A binder for this site on the Bacillus DUF4183 domain-containing protein must cover hydrophobic side chains on strands and loops while accommodating the charges and backbone polar groups among them. Burying the former is generally favorable, but burying the latter without partners is costly.

Target sequence: MYISSTGQVGGLLNLSTLRIDLMNKTVETQVVNLLIFDTSVSPKATVFDETFNMPASSGTFRNFTPTIFPDQYEVVIRANTPNIVPFITGTAGVIGTLDANATFKSGDFFRWELPGAIVEL

Starting minibinder, 92 residues in four helices: GISPELLNKIKIIYAKILLKHRRKVKKENPNISPEERDKKWKIIGERALKEWLKVLIEEIGFTKKQAKLLKKLIYEAPGLTLSEKLQIAYNN

Structure prediction before any mutation:
């Protein structure tokens, strides 16, 4: 199981939405799990948990738009391949390219491997 | 003011309520389009907030006035963290 994490991020001000874009860079269908945690609590609390299939060479996205945005958060992607490429943008409903402090390119993620596999339930 | 332990409990209750509603929508709509998903997420956010405020009144000890102020701060005070909004509402 391959894990990509933003780590803990301060939920600064005027964010209404995180958009999490994912690309399956493999030639196979991949099962992907997307988690978002409220890290302002101990232990951290799950606020988003979706598992889905991504066709070979496909992109998808999910929006996270809670009425109460966490004071601190973490986004975690879990997959059976290292080749799910994430991109995260935060928006406040602003037109154009200006993103808040919630932009994470693929190289901004912490990555590690754990035993086991993601299965769709 | 609200103790750190009570703040932690209050925030965990919201996370559980929100996740419950999100899981229900996913279970009922496994092949939903992105546009329809966004509409449902907005609705469940408002339901989750209402349910949470009710729990704060009934189980935590917020008054109806304090819960009304908290709801106002959530929508109208984007410059405050949730912890700050909770402290302000509980102290008034």
């Amino acid at each position: 199981m391959y894990i990509s994490s933003t780590g803990q991020v301060g939920g600064l001000l005027n964010l209404s939405t995180l958009r999490i874009d994912l690309m399956n860079k493999t030639v196979e269908t991949q099962v992907v799990n997307l988690l978002i945690f409220d890290t302002s609590v101990s232990p951290k609390a799950t606020v988003f948990d979706e598992t889905f299939n991504m066709p070979a060479s496909s992109g998808t996205f999910r929006n996270f738009t809670p009425t109460i945005f966490p004071d601190q958060y973490e986004v975690v992607i879990r997959a059976n391949t290292p080749n799910i490429v994430p991109f995260i943008t935060g928006t406040a409903g602003v037109i154009g390219t200006l993103d808040a402090n919630a932009t994470f390119k693929s190289g901004d993620f912490f990555r590690w491997e754990l035993p086991g596999a993601i299965v769709e339930l | 003011g609200i103790s750190p332990e009570l703040l932690n409990k209050i925030k965990i209750i919201y996370a559980k309520i929100l996740l419950k509603h999100r899981r229900k929508v996913k279970k009922e709509n496994p092949n939903i389009s992105p546009e329809e998903r966004d509409k449902k997420w907005k609705i469940i956010g408002e339901r989750a907030l209402k349910e949470w405020l009710k729990v704060l009144i009934e189980e935590i000890g917020f008054t109806k006035k304090q819960a009304k102020l908290l709801k106002k701060l959530i929508y109208e005070a984007p410059g405050l963290t949730l912890s700050e909004k909770l402290q302000i509402a509980y102290n008034n």

All structures and binding effects described here are computed, and none has been measured. Each mutant is made from, and compared with, the parent sequence, meaning the best design so far.

## Position 86

What does Leu86Ile do in the binder's helix 4? Predicted affinity is essentially unchanged, and the parent sequence stays. Neither isomer makes steady contact with the target, which may explain the tolerance.

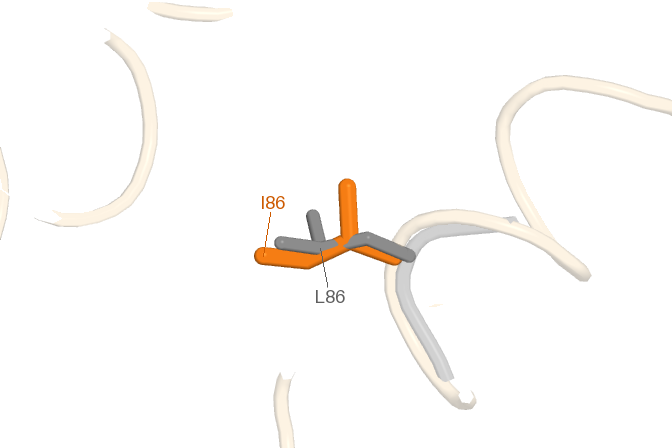
Leu86Ile, with the old side chain gray and the new one orange; target residues, blue in other close-ups, are too distant to draw. Each close-up shows one of several predicted models, with close polar atoms joined by dashes; the text follows the consensus of the predictions, so the two can differ.

## Positions 9, 84 and 86

How does Lys9Glu/Glu84Gln/Leu86Ile fare, in helices 1 and 4? It outperforms the parent sequence in silico and replaces it. None of these positions steadily touches the target, before or after. Binder Lys11 gains a hydrogen bond to the backbone of target Ser40 but loses its salt bridge to target Asp71, so the contacts offer no clear explanation.

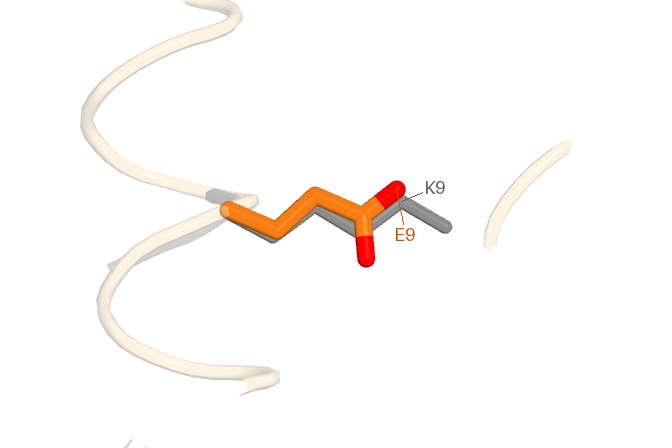
Lys9Glu, with no target residue near enough to draw.

## Position 45

What follows from Gly45Gln in helix 2? Predicted affinity falls, so glycine stays. Glycine's backbone hydrogen-bonds to target Thr67, whereas glutamine bonds to the target backbone at Thr65 and Thr67 and rests against Pro66 and Thr67. Fitting a side chain so close to this loop may cost more than the added contacts repay.

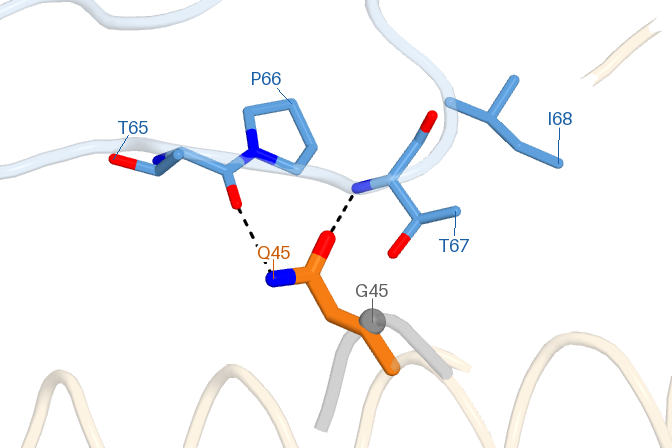
Gly45Gln beside target Thr65, Pro66, Thr67 and Ile68.

## Position 82

Does Leu82Met in helix 4 make a difference? The mutant is predicted to bind more tightly and becomes the parent sequence. Both residues lie against target Ile68 and hydrogen-bond through their backbone to target Asp71. Binder Lys11 regains its salt bridge to that aspartate, while binder Thr81 eases away from it. Flexible, unbranched methionine may settle more comfortably here.

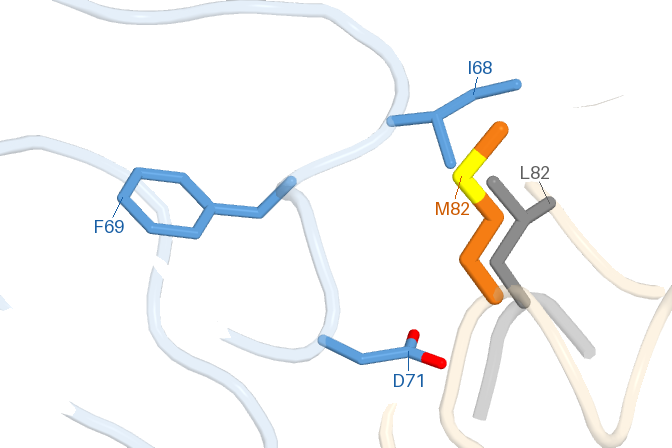
Leu82Met with target Ile68, Phe69 and Asp71.

## Positions 14, 23 and 81

What happens with Tyr14Asn/Arg23Leu/Thr81Ile? Predicted affinity decreases sharply, and the mutant is dropped. In helix 1, Tyr14 covers target Ile68 and hydrogen-bonds to its backbone, but the shorter asparagine scarcely reaches it. Leu23 cannot keep arginine's salt bridge to target Asp49. Either loss could outweigh the new packing of loop residue Ile81 against target Asp71.

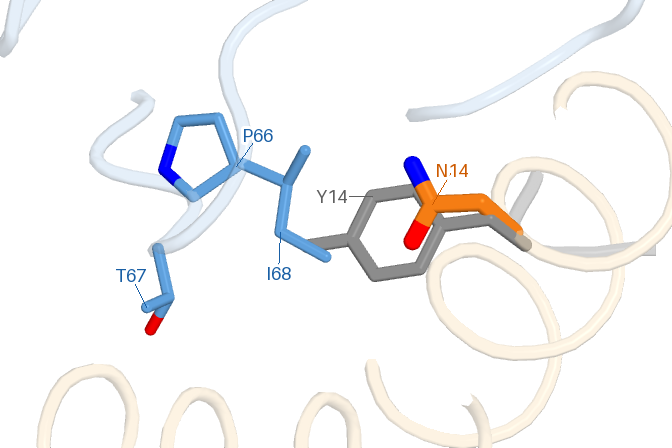
Tyr14Asn near target Pro66, Thr67 and Ile68.

## Positions 18, 38 and 82

How does Leu18Val/Asp38Tyr/Met82Leu compare? It underperforms badly in silico and is discarded. In helix 2, binder Asp38 hydrogen-bonds to target Asn63, while tyrosine instead leans on target Thr65. Val18 in helix 1 loses a glancing contact with target Pro66. Leu82 keeps methionine's contacts but reverses an earlier gain, and the bridge from binder Lys11 to target Asp71 disappears. Each substitution may contribute.

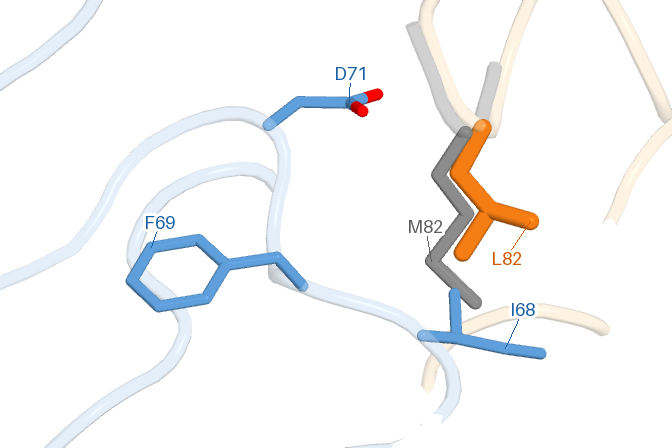
Met82Leu with target Ile68, Phe69 and Asp71.

## Position 75

What is the effect of Tyr75His in helix 3? Predicted affinity holds about level, and tyrosine is retained. The smaller histidine ring only grazes target Thr67, where tyrosine packs, suggesting that this contact contributes little.

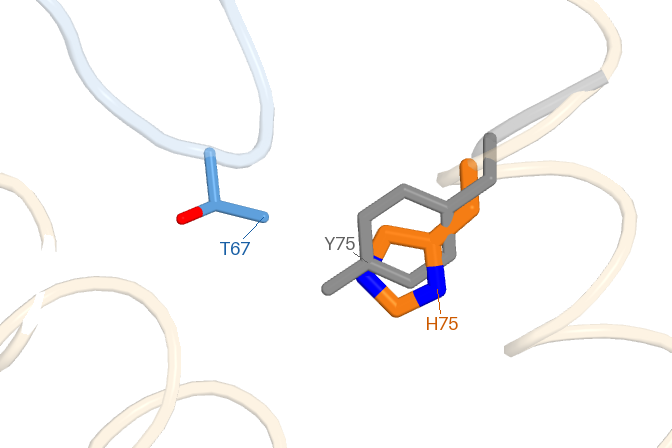
Tyr75His beside target Thr67.

## Position 46

Does Glu46Thr in helix 2 matter? The mutant performs about the same in silico and is not adopted. Both side chains merely brush target Thr67, so removing the charge appears to disturb little.

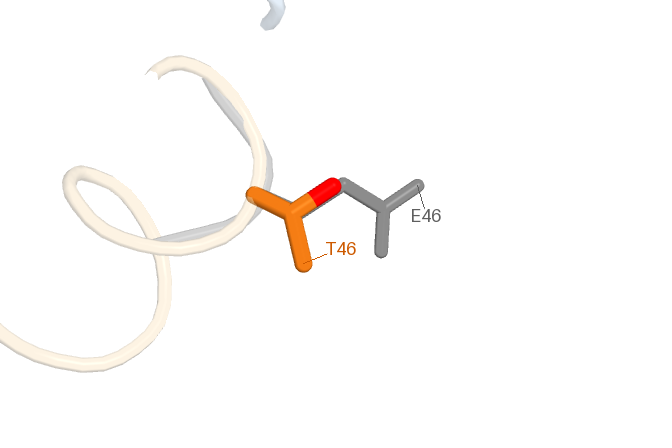
Glu46Thr, with no target residue within drawing range.

## Positions 12, 19 and 79

What comes of Ile12Trp/Leu19Val/Gly79Ala? It is predicted to bind far more weakly and is set aside. In helix 1, Trp12 keeps the contact with target Val41, adds target Ala45 and hydrogen-bonds to the backbone of target Pro43. Loop residue Ala79 gains a backbone hydrogen bond to target Asn14. Val19 keeps target Thr46 but trades Phe48 for Val47. Lost aromatic packing or tryptophan's bulk could be responsible.

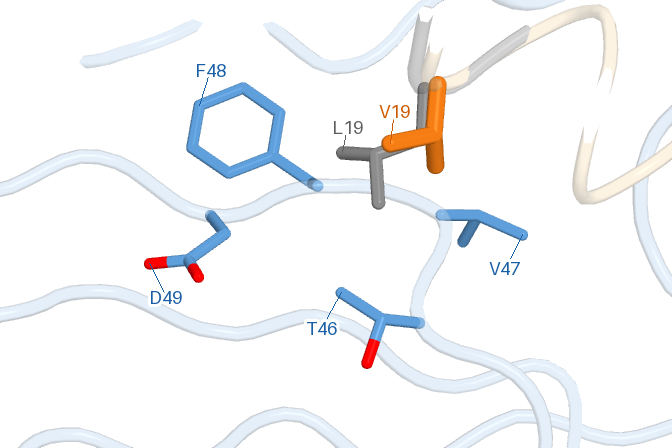
Leu19Val against target Thr46, Val47, Phe48 and Asp49.

## Position 37

What does the charge reversal Arg37Glu do in helix 2? Predicted affinity rises greatly, and this becomes the parent sequence. Arginine forms a salt bridge with target Glu50 but sits near the like charge of target Arg62. Glutamate removes that repulsion, while binder Lys26 now pairs with target Glu50 and binder Leu18 meets target Pro66. The rearrangement plausibly helps, although it brings new like-charge neighbors: binder Glu37 near target Glu50, and binder Arg22 near target Arg62.

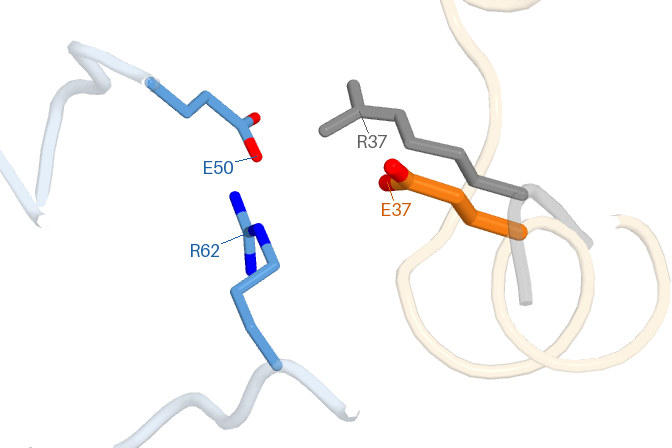
Arg37Glu with target Glu50 and Arg62.

## Positions 15, 35 and 82

How does Ala15Gln/Glu35Leu/Met82Arg perform? Predicted affinity falls steeply, and nothing is carried forward. Gln15 in helix 1 gains a hydrogen bond to the target's Asp38, while Leu35 in helix 2 largely lets go of target Phe61. Arg82 keeps methionine's contacts and adds bonds to target Asp38 and Ser40, but binder Lys11 loses its bonds to the side chains of target Ser40 and Asp71. Arginine may compete with that lysine, though its effect is not isolated.

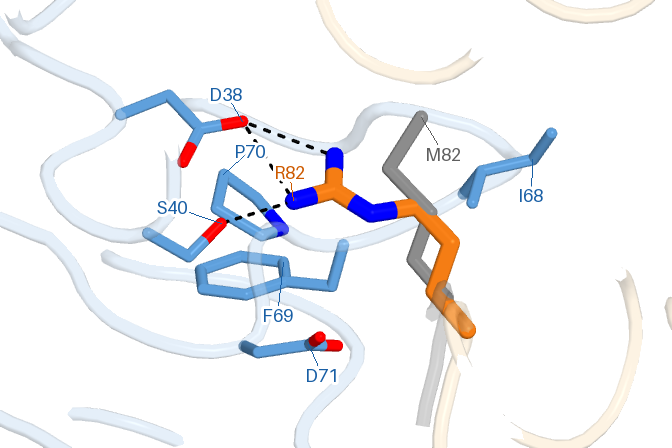
Met82Arg among target Asp38, Ser40, Ile68 and Asp71.

## Position 22

What about Arg22Phe in helix 1? This mutant is predicted to bind much more weakly, so arginine stays. Arginine both lies on target Phe48 and forms a salt bridge with target Glu50. Phenylalanine covers target Phe48, Asp49 and Glu50 but offers the acids no countercharge, and binder Trp41 loses packing against target Asn63 and Pro66. These costs apparently exceed the value of a new bridge from binder Glu37 to target Arg62.

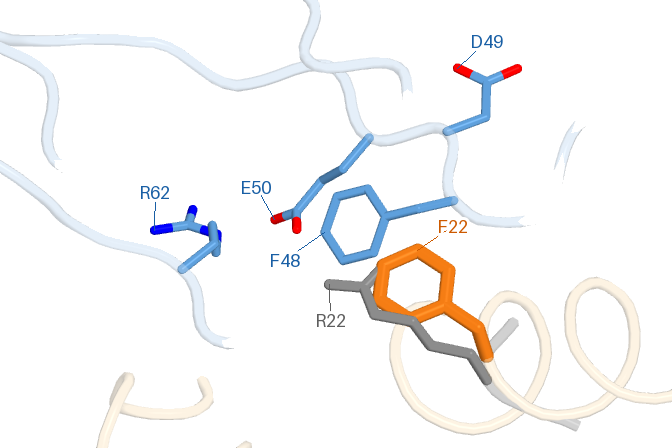
Arg22Phe near target Phe48, Asp49, Glu50 and Arg62.

## Positions 11, 14 and 26

What results from Lys11Pro/Tyr14Leu/Lys26Asn, all in helix 1? It underperforms by a wide margin in silico and is rejected. Pro11 still touches target Val41 but forfeits lysine's bonds to target Ser40 and Asp71, and proline may distort the helix. Leu14 covers target Ile68 without tyrosine's hydrogen bond, and Asn26 loses the bridge to target Glu50. The remaining packing seems unable to compensate for these combined polar losses.

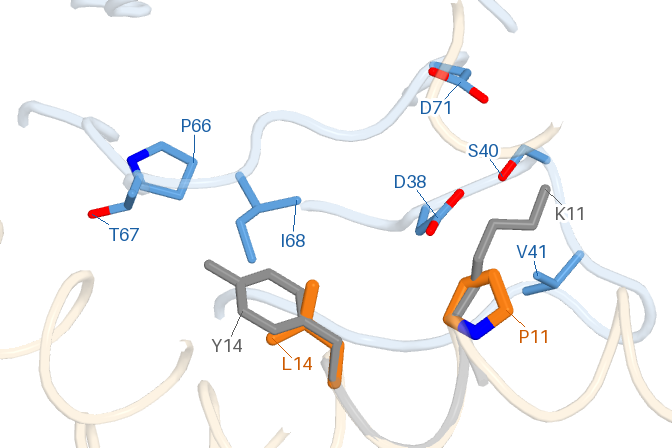
Lys11Pro/Tyr14Leu with target residues including Ser40, Val41, Ile68 and Asp71.

## Positions 35, 45 and 75

Where does Glu35Leu/Gly45His/Tyr75Phe land? Predicted affinity decreases markedly, and the parent sequence stands. Leu35 again withdraws from target Phe61, while Phe75 preserves the contact with target Thr67. His45 engages target Thr65 and Pro66, as binder Leu18 loses target Pro66 and binder Trp41 loses target Phe48 and Thr65. Crowding at position 45 would fit the glutamine result, but Leu35 may share the blame.

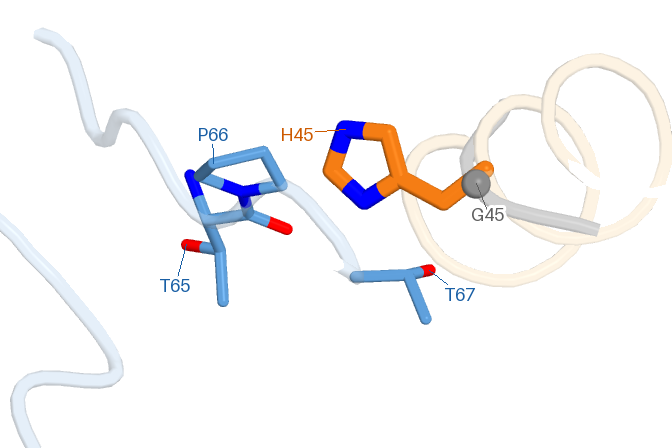
Gly45His beside target Thr65, Pro66 and Thr67.

## Positions 22, 26 and 38

How does Arg22Asp/Lys26Leu/Asp38Glu fare? It underperforms severely in silico and is not kept. Its placement on the target is too uncertain for new contacts to be described. In the parent sequence, Arg22 and Lys26 pair with target Glu50, and binder Asp38 bonds to target Asn63. Removing positive charges and adding an acid opposite an acidic strand is a plausible cause.

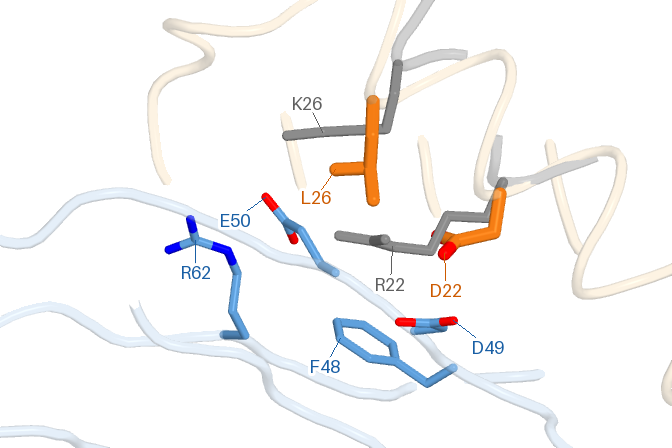
Arg22Asp/Lys26Leu laid onto the earlier design's pose, with target Phe48, Asp49, Glu50 and Arg62.

## Position 79

What does Gly79Ile do in the loop before helix 4? Predicted affinity hardly moves, and glycine remains. Isoleucine rests against target Leu13, which glycine only skims, but this extra hydrophobic contact brings no evident net benefit.

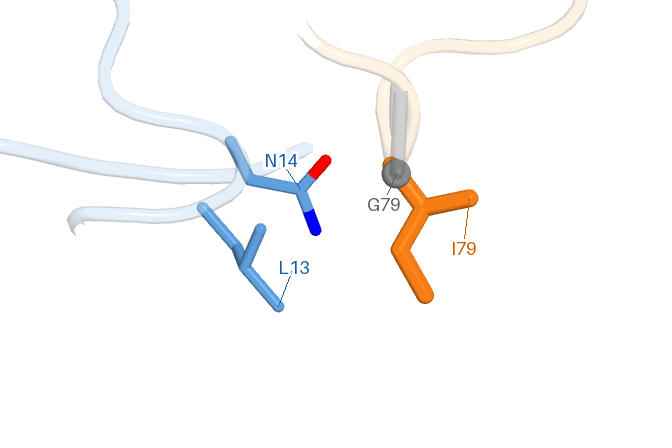
Gly79Ile near target Leu13 and Asn14.

## Position 49

Does Leu49Asn in helix 2 change anything? The mutant is predicted to bind about as tightly as the parent sequence, which is kept. Leucine lightly touches target Thr67 and Ile68, and asparagine sits against that threonine, so there is probably little hydrophobic burial to lose.

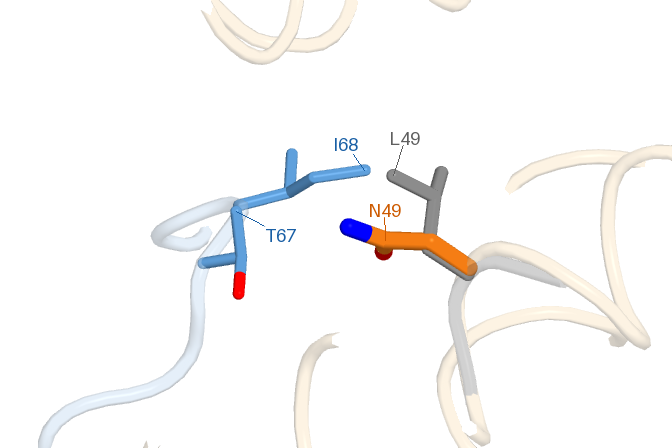
Leu49Asn with target Thr67 and Ile68.

## The resulting design

The best design carries Lys9Glu/Arg37Glu/Leu82Met/Glu84Gln/Leu86Ile. It far outperforms the starting design in silico, and its interface is predicted with confidence.

Final sequence: GISPELLNEIKIIYAKILLKHRRKVKKENPNISPEEEDKKWKIIGERALKEWLKVLIEEIGFTKKQAKLLKKLIYEAPGLTMSQKIQIAYNN

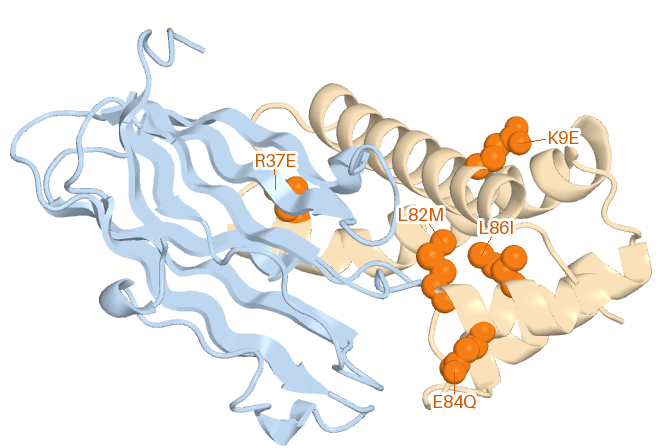
The final complex, with the target pale blue, the binder pale orange and side chains that differ from the start as orange spheres.

## What this target wants

The predictions favor positive side chains along binder helix 1 facing the target's acids: Lys11 for Asp71, Arg23 for Asp49, and Arg22 and Lys26 for Glu50. Only Arg22 is tested alone. At binder position 37, near target Arg62, they strongly prefer glutamate to arginine.

Against target Ile68, the favored design places methionine rather than leucine at position 82, together with Tyr14, which both packs and hydrogen-bonds. Binder Leu18, Leu19 and Trp41 cover the target's patch of Phe48, Phe64 and Pro66, binder Glu35 lies on target Phe61, and binder Asp38 supplies a polar partner for target Asn63, although their individual contributions are unresolved. Binder positions 46, 49, 75, 79 and 86 tolerate the single substitutions tried.

The predictions argue against a bulky side chain at binder position 45, against removing the positive partners of target Glu50, and against adding contacts at the expense of existing salt bridges and packing.